User: The target is hemerythrin from Thermanaerothrix: MFAWSPIYSIGVEQYDEQHKRLFAIAQKLYDAMSAGQGRAVLNEIFDELIEYTRTHFASEEALMVRYAYPDYEAHRLQHEDLTRQVLELRDKYHNGQIALSIPVMNFLKDWLRNHIYESDKRYGQYLNQKGVR
The starting antibody Fv is: VH: DVQLQESGPSLVKPSQTLSLTCSVTGDSIRYNSASWIRKFPGNRLEYMGYVRLSGKGIYNPSLKSRISITRDTSKNQYYLDLNSVTTEDTATYYCANRLLEYWGQGTLVTVSA VL: DIVLTQSPATLSVTPGNSVSLSCRASQSIWANLHWYQQKSHESPRLLIKYAAVSESGIPSRFSGSGSGTDFTLSINSVETEDFGMYFCQQDLSDIFTFGGGTKLEIK

The predicted pose of the binder on its target:
Amino acid sequence: MFAWSPIYSIGVEQYDEQHKRLFAIAQKLYDAMSAGQGRAVLNEIFDELIEYTRTHFASEEALMVRYAYPDYEAHRLQHEDLTRQVLELRDKYHNGQIALSIPVMNFLKDWLRNHIYESDKRYGQYLNQKGVR
Amino acid sequence: DVQLQESGPSLVKPSQTLSLTCSVTGDSIRYNSASWIRKFPGNRLEYMGYVRLSGKGIYNPSLKSRISITRDTSKNQYYLDLNSVTTEDTATYYCANRLLEYWGQGTLVTVSA
Amino acid sequence: DIVLTQSPATLSVTPGNSVSLSCRASQSIWANLHWYQQKSHESPRLLIKYAAVSESGIPSRFSGSGSGTDFTLSINSVETEDFGMYFCQQDLSDIFTFGGGTKLEIK
């Protein structure tokens, strides 16, 4: 479901490693759901995903400022929106309003993939032009 | 405007449990994580651990089974418990947000017989 | 375990001169290195995040550089308010570590 592939590379080693970790945490959530593990286990993995997402976004945003990335504000707003979406999903799941399911996992897959393809690849190309690999 | 403030005893006897509270104002801790840090006499800083959004504590291995970091979202507070203290646990204790961007004022705890 | 080694342990400087403080990591931490100032009876204050990005409200005389294992905090034209302790910190691992600190004192 969330296997890393070279197609997800943005050409910057630090962020490729962070993206691999995001995919690994999301895959762990999928595997635990598929194995029928309980809510406490799923909650912990979901919170791990959210915590690492915030760390990853903070790291990207700092380097956007460092290298004067022209689309910084648009990218930062995308990060805020993605964070809001996953926190709302967590609240619904934690409150028992939804269950983890294949449609929810597909939402998370699209959420990760769209961030990388739509925004981070452009940012990676910009960093490469600045000599960052 | 988020503020953190540590509170608890300033003097603890060896072998007792050190218990501290971090009170948070200006934001809810429901969606936030927090860290505990201490500074020893001699200006060495040690990251003690943090509490995840789930309430699970993640701890420095050097403190292993002696430490517990917890929270109560209804009181908007984080807690530090350090068991079986010795004089080497004498330090100023700080709470901070997860990424250490803003810190409490710190509270000096002396462990002395 | 990511060990951060700061040097020198103490740095004496006359106000108006410039200084550089070193932090070396035991392994590559990319840009996951942050600098703090702590004056007497105060809490640590974040100065520089991600090796080179100034925190809001930090004077421009403070700057950071480096990546990987070797990092530098530079203070141009040191002012009397700058004396105190300086720490580096890494957040690549879940359990953060700090350098041993550099004391900046008046010569």
Where do they meet?

Reply: The modelled site is helical and rich in charged residues. VH faces the target's acidic E44, D47, E48, E51 and D91, with R54 and R90 nearby. VL covers target E13, Q14, E17 and R21, along with A58, S59, A62 and R66. Numbering runs sequentially along each chain, and antibody residues carry a VH or VL label. Every structure and every effect on binding here is a computational prediction, not a measurement.

User: What does VH L99R do?

Reply: The leucine, in CDR-H3, only grazes target A58. The mutant outperforms the starting design in silico and becomes the parent sequence. The arginine makes just slight contact with target R54 and A58, so direct contacts do not explain the gain.

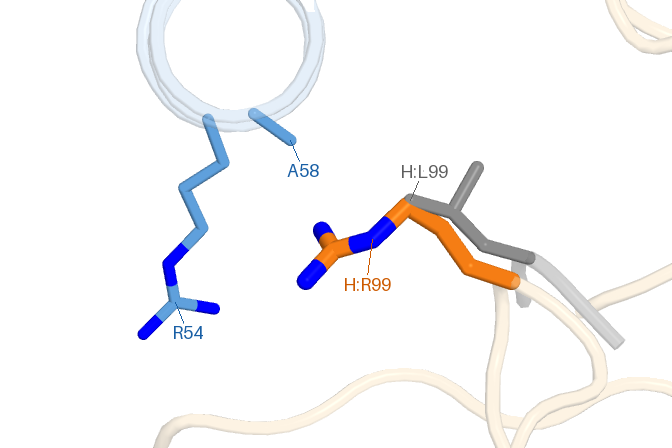
VH L99R beside target R54 and A58, with the old side chain in gray, the new one in orange and target residues in blue. The close-ups each come from a single predicted structure, whose polar contacts are dashed; the text goes by what most predictions agree on, which may be fewer bonds.

User: How about VL W30Y?

Reply: This CDR-L1 tryptophan rests against target Q14 and E17. In silico the mutant is level with the parent sequence, so tryptophan stays. Tyrosine keeps the contact with Q14 but not E17, which suggests that a smaller aromatic ring is enough here.

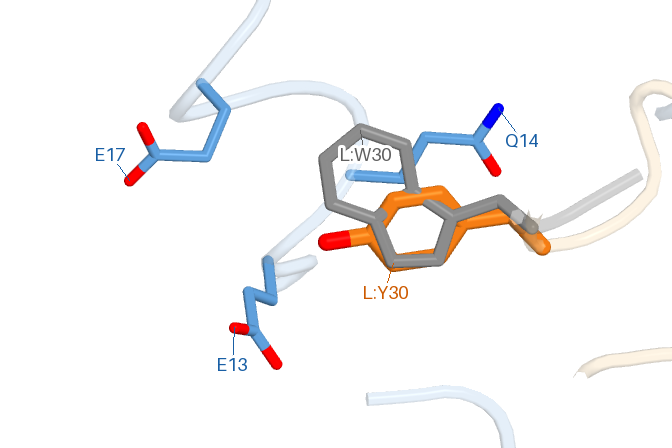
VL W30Y with target E13, Q14 and E17.

User: And VH Y50N?

Reply: The tyrosine, in CDR-H2, brushes target E51. Predicted performance hardly moves, and the mutation is not kept. Asparagine has no stable target contact, while VH L53 gains packing against target I50 and VH S54 against target E44. The tyrosine seems to contribute little in this background, or those gains offset its loss.

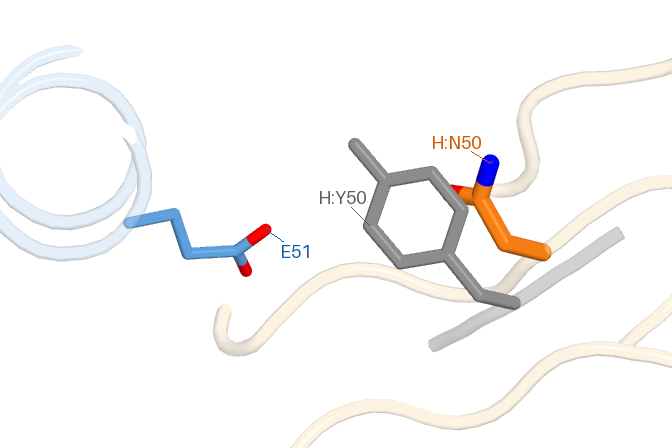
VH Y50N with target E51.

User: What happens with VL Y50E?

Reply: This CDR-L2 tyrosine lies across target A58, S59 and A62. The mutant underperforms severely in silico and is dropped. The complex cannot be placed reliably, so there are no new contacts to read. Plausibly, those small target side chains form a shallow surface that suits a ring and offers a buried carboxylate no countercharge.

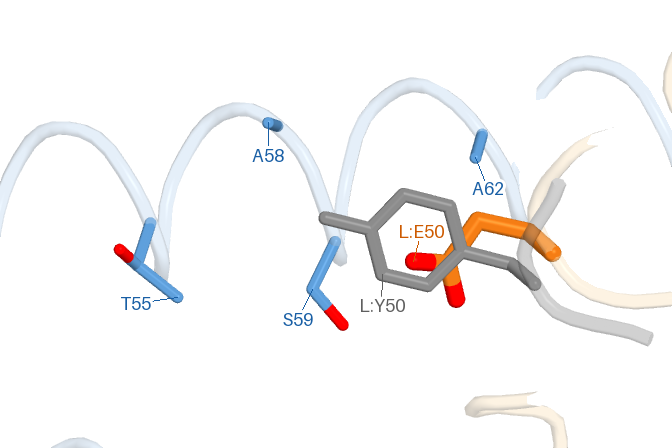
VL Y50E with target T55, A58, S59 and A62.

User: What about VH Y31W?

Reply: In the parent sequence, this CDR-H1 tyrosine contacts target L87 and D91, hydrogen-bonds to D91 and has a backbone hydrogen bond with target R54. Tryptophan underperforms it in silico and is not adopted. The backbone bond and packing against D91 survive, but the D91 hydrogen bond and L87 contact disappear, which probably accounts for the decline.

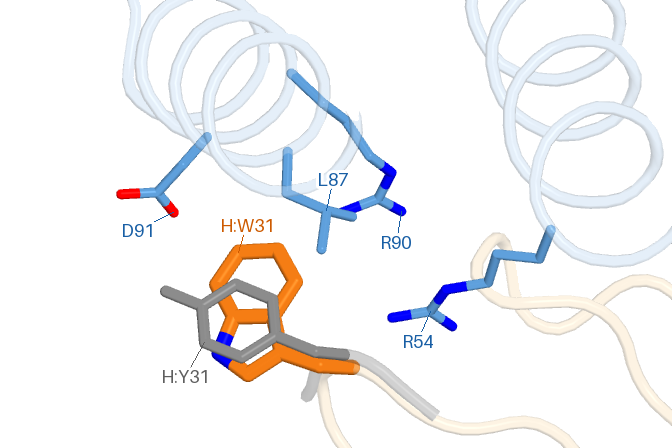
VH Y31W with target R54, L87, R90 and D91.

User: How does VH R99Y fare?

Reply: The arginine lightly touches target R54 and A58. In silico, the mutant underperforms by a wide margin, so arginine stays. No dependable binding geometry emerges. A rigid ring may fit poorly where leucine and arginine are accommodated, though there are no contacts to confirm that.

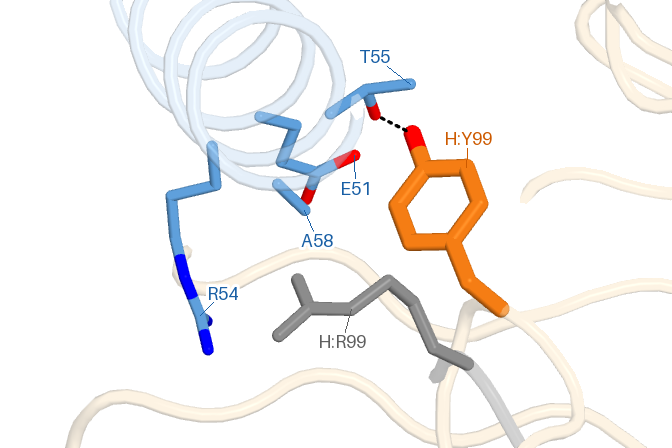
VH R99Y with target E51, R54, T55 and A58.

User: And VH Y31R?

Reply: The tyrosine still packs against target L87 and D91, with hydrogen bonds to D91 and, through the backbone, R54. This mutant outperforms the parent sequence in silico and replaces it. Arginine preserves the backbone bond and L87 contact and forms a salt bridge with D91, while VH L53 picks up target I50. Its long stem and charged tip likely serve both the leucine and the aspartate, a combination tryptophan misses.

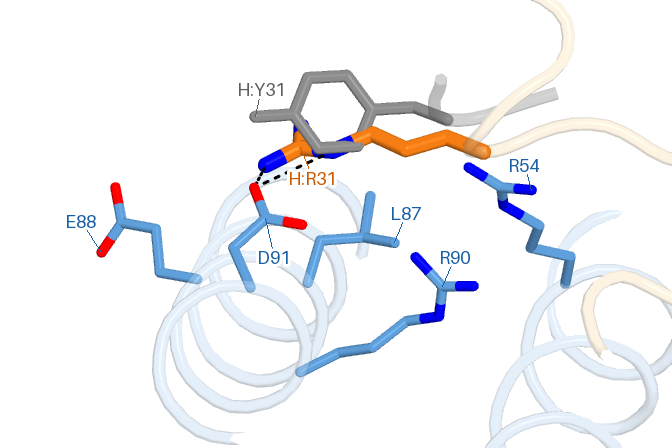
VH Y31R with target R54, L87, E88, R90 and D91.

User: What does VH S54G change?

Reply: This CDR-H2 serine sits against target D47 and shares a backbone hydrogen bond with it. Glycine greatly outperforms it in silico, so the parent sequence now carries VH Y31R/S54G/L99R. The glycine only skims target D47 and R90, but VH Y50 gains a hydrogen bond to target E51, and VH L53 trades target I50 for R90. Removing the side chain may let the loop settle so that its neighbours fit better.

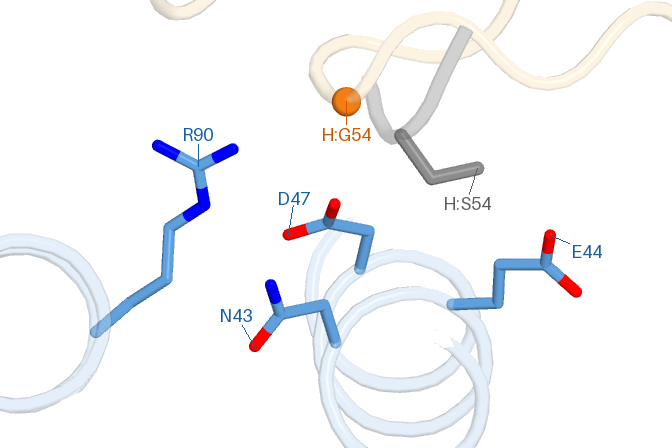
VH S54G with target N43, E44, D47 and R90.

User: What about VH R99D?

Reply: The arginine now packs against target A58. The mutant heavily underperforms in silico and is discarded. Aspartate holds no consistent target contact. It is probably too short to reach, and its negative charge may be unwelcome near such an acidic surface.

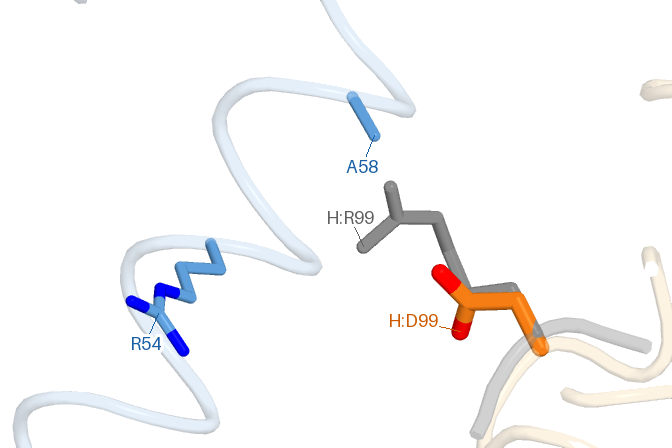
VH R99D with target R54 and A58.

User: How does VL Y50Q compare?

Reply: The tyrosine covers target A58, S59 and A62. In silico, glutamine underperforms it by a long way, and tyrosine remains. Glutamine touches target S59, A62 and L63 but leaves A58. The hydrogen bonds from VH Y50 to target E51 and VL N32 to target Q14 also vanish. Since a neutral replacement suffers as well as glutamate, losing the ring looks like the shared problem.

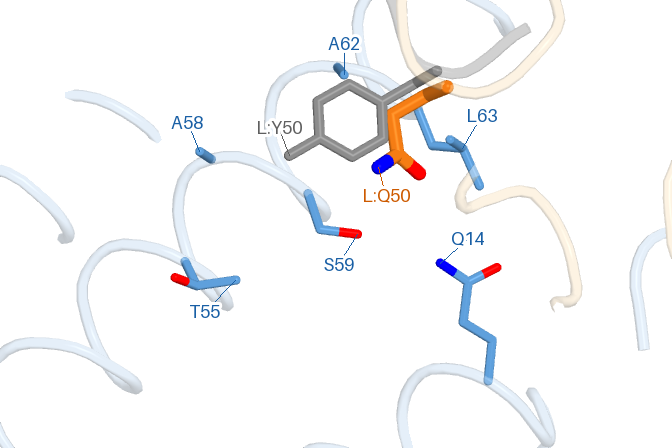
VL Y50Q with target Q14, T55, A58, S59, A62 and L63.

User: And VH Y50W?

Reply: This tyrosine now both packs against target E51 and hydrogen-bonds to it. The mutant underperforms in silico, leaving the parent sequence unchanged. Tryptophan retains only the packing, and salt bridges from VH R98 to target E51 and VL D94 to target R21 are lost. VH L53 gains contacts with target I50 and E51, but these apparently cannot make up for the disturbed polar network.

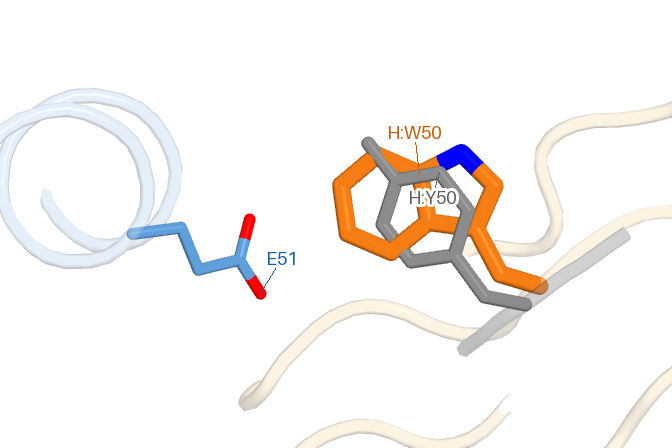
VH Y50W with target E51.

User: What happens with VH R30K?

Reply: This CDR-H1 arginine forms a salt bridge with target D91 while lying near the similarly charged target R90. The two versions perform about equally in silico, and arginine is retained. Lysine has no lasting target contact, while VL Y50 gains a backbone hydrogen bond with target R66. Losing an attraction and a repulsion together may roughly cancel, especially with VH R31 also pairing with D91.

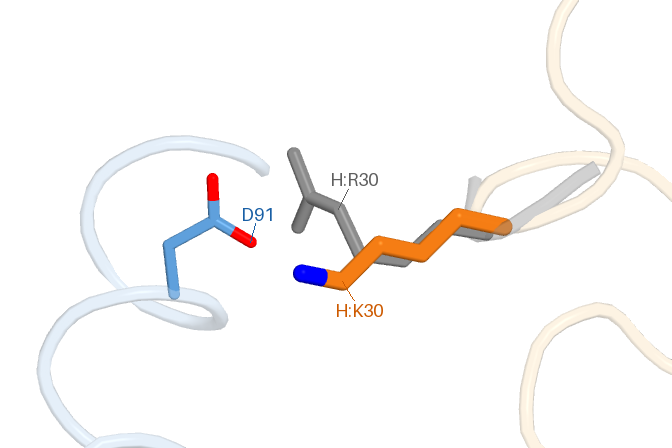
VH R30K with target D91.

User: How about VH N32R?

Reply: The asparagine, in CDR-H1, has only marginal contact with target R54. The mutant underperforms the parent sequence in silico and is set aside. The new arginine puts positive charge close to R54, and target E51 loses its hydrogen bond with VH Y50 and its packing with VH R52. Repulsion that unsettles nearby contacts is a likely cause.

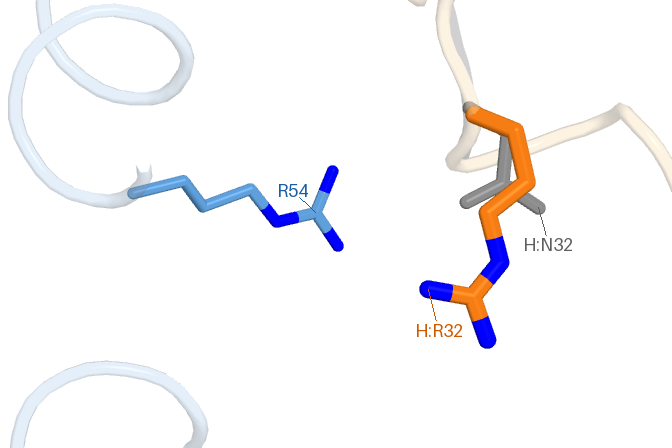
VH N32R with target R54.

User: What does VL A51D do?

Reply: This CDR-L2 alanine just reaches target R66. The computed result is essentially a tie, so alanine stays. Aspartate forms a salt bridge with R66, but VL G66 loses its backbone hydrogen bond to that arginine, and VL N32 its hydrogen bond to target Q14. The new pairing appears only to pay for what it displaces.

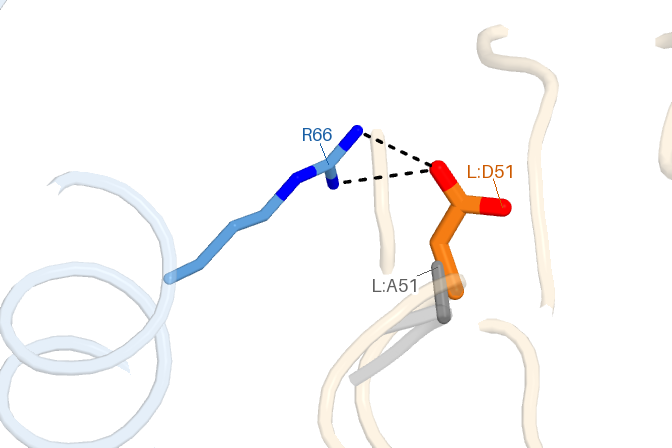
VL A51D with target R66.

User: And VL N32E?

Reply: This CDR-L1 asparagine hydrogen-bonds to target Q14. The mutant underperforms sharply in silico and is not carried forward. Glutamate hydrogen-bonds to both target Q14 and S59, so the contacts do not explain the drop. One possibility is that partly burying a charge against neutral partners costs more than those bonds return.

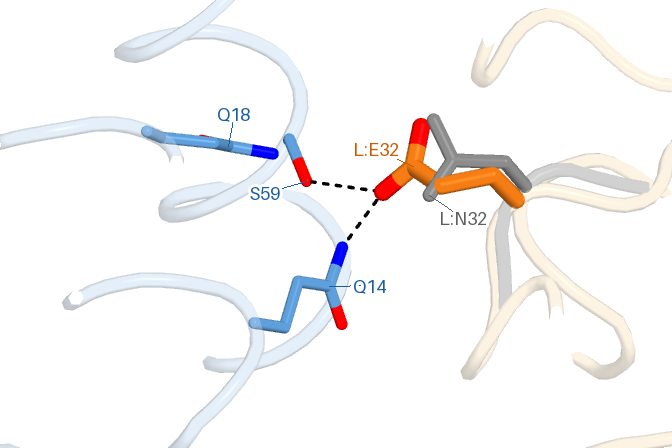
VL N32E with target Q14, Q18 and S59.

User: Which design comes out best overall?

Reply: VH Y31R/S54G/L99R, with VL unchanged. It far outperforms the starting design in silico, and its interface is predicted with confidence. Its sequence is: VH: DVQLQESGPSLVKPSQTLSLTCSVTGDSIRRNSASWIRKFPGNRLEYMGYVRLGGKGIYNPSLKSRISITRDTSKNQYYLDLNSVTTEDTATYYCANRRLEYWGQGTLVTVSA VL: DIVLTQSPATLSVTPGNSVSLSCRASQSIWANLHWYQQKSHESPRLLIKYAAVSESGIPSRFSGSGSGTDFTLSINSVETEDFGMYFCQQDLSDIFTFGGGTKLEIK

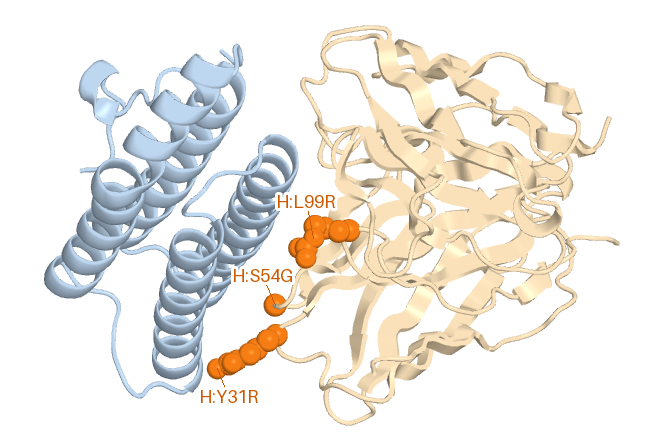
The whole final complex, with the target in pale blue, the binder in pale orange and VH Y31R/S54G/L99R as orange spheres.

User: What does this target want from a binder?

Reply: The predictions favor positive side chains placed at the target's acids: VH R31 at D91, VH R52 and VH R98 at E51, and VH K56 at E44, although only the first of these is tested by mutation. They also favor arginine at VH 99 beside target A58, glycine at VH 54 and, alongside that glycine, a hydrogen-bonding tyrosine at VH 50. In VL, they favor tyrosine at position 50 over target A58, S59 and A62, and neutral asparagine at position 32 facing target Q14. VH 30 tolerates lysine, VL 30 tyrosine and VL 51 aspartate, with no predicted gain.

They disfavor acidic residues at VH 99, VL 32 and VL 50, loss of the VL 50 ring, tryptophan at VH 31 or VH 50, tyrosine at VH 99, and arginine at VH 32 next to target R54. An extra salt bridge or hydrogen bond does not by itself improve predicted binding, so each is best weighed against what changes around it.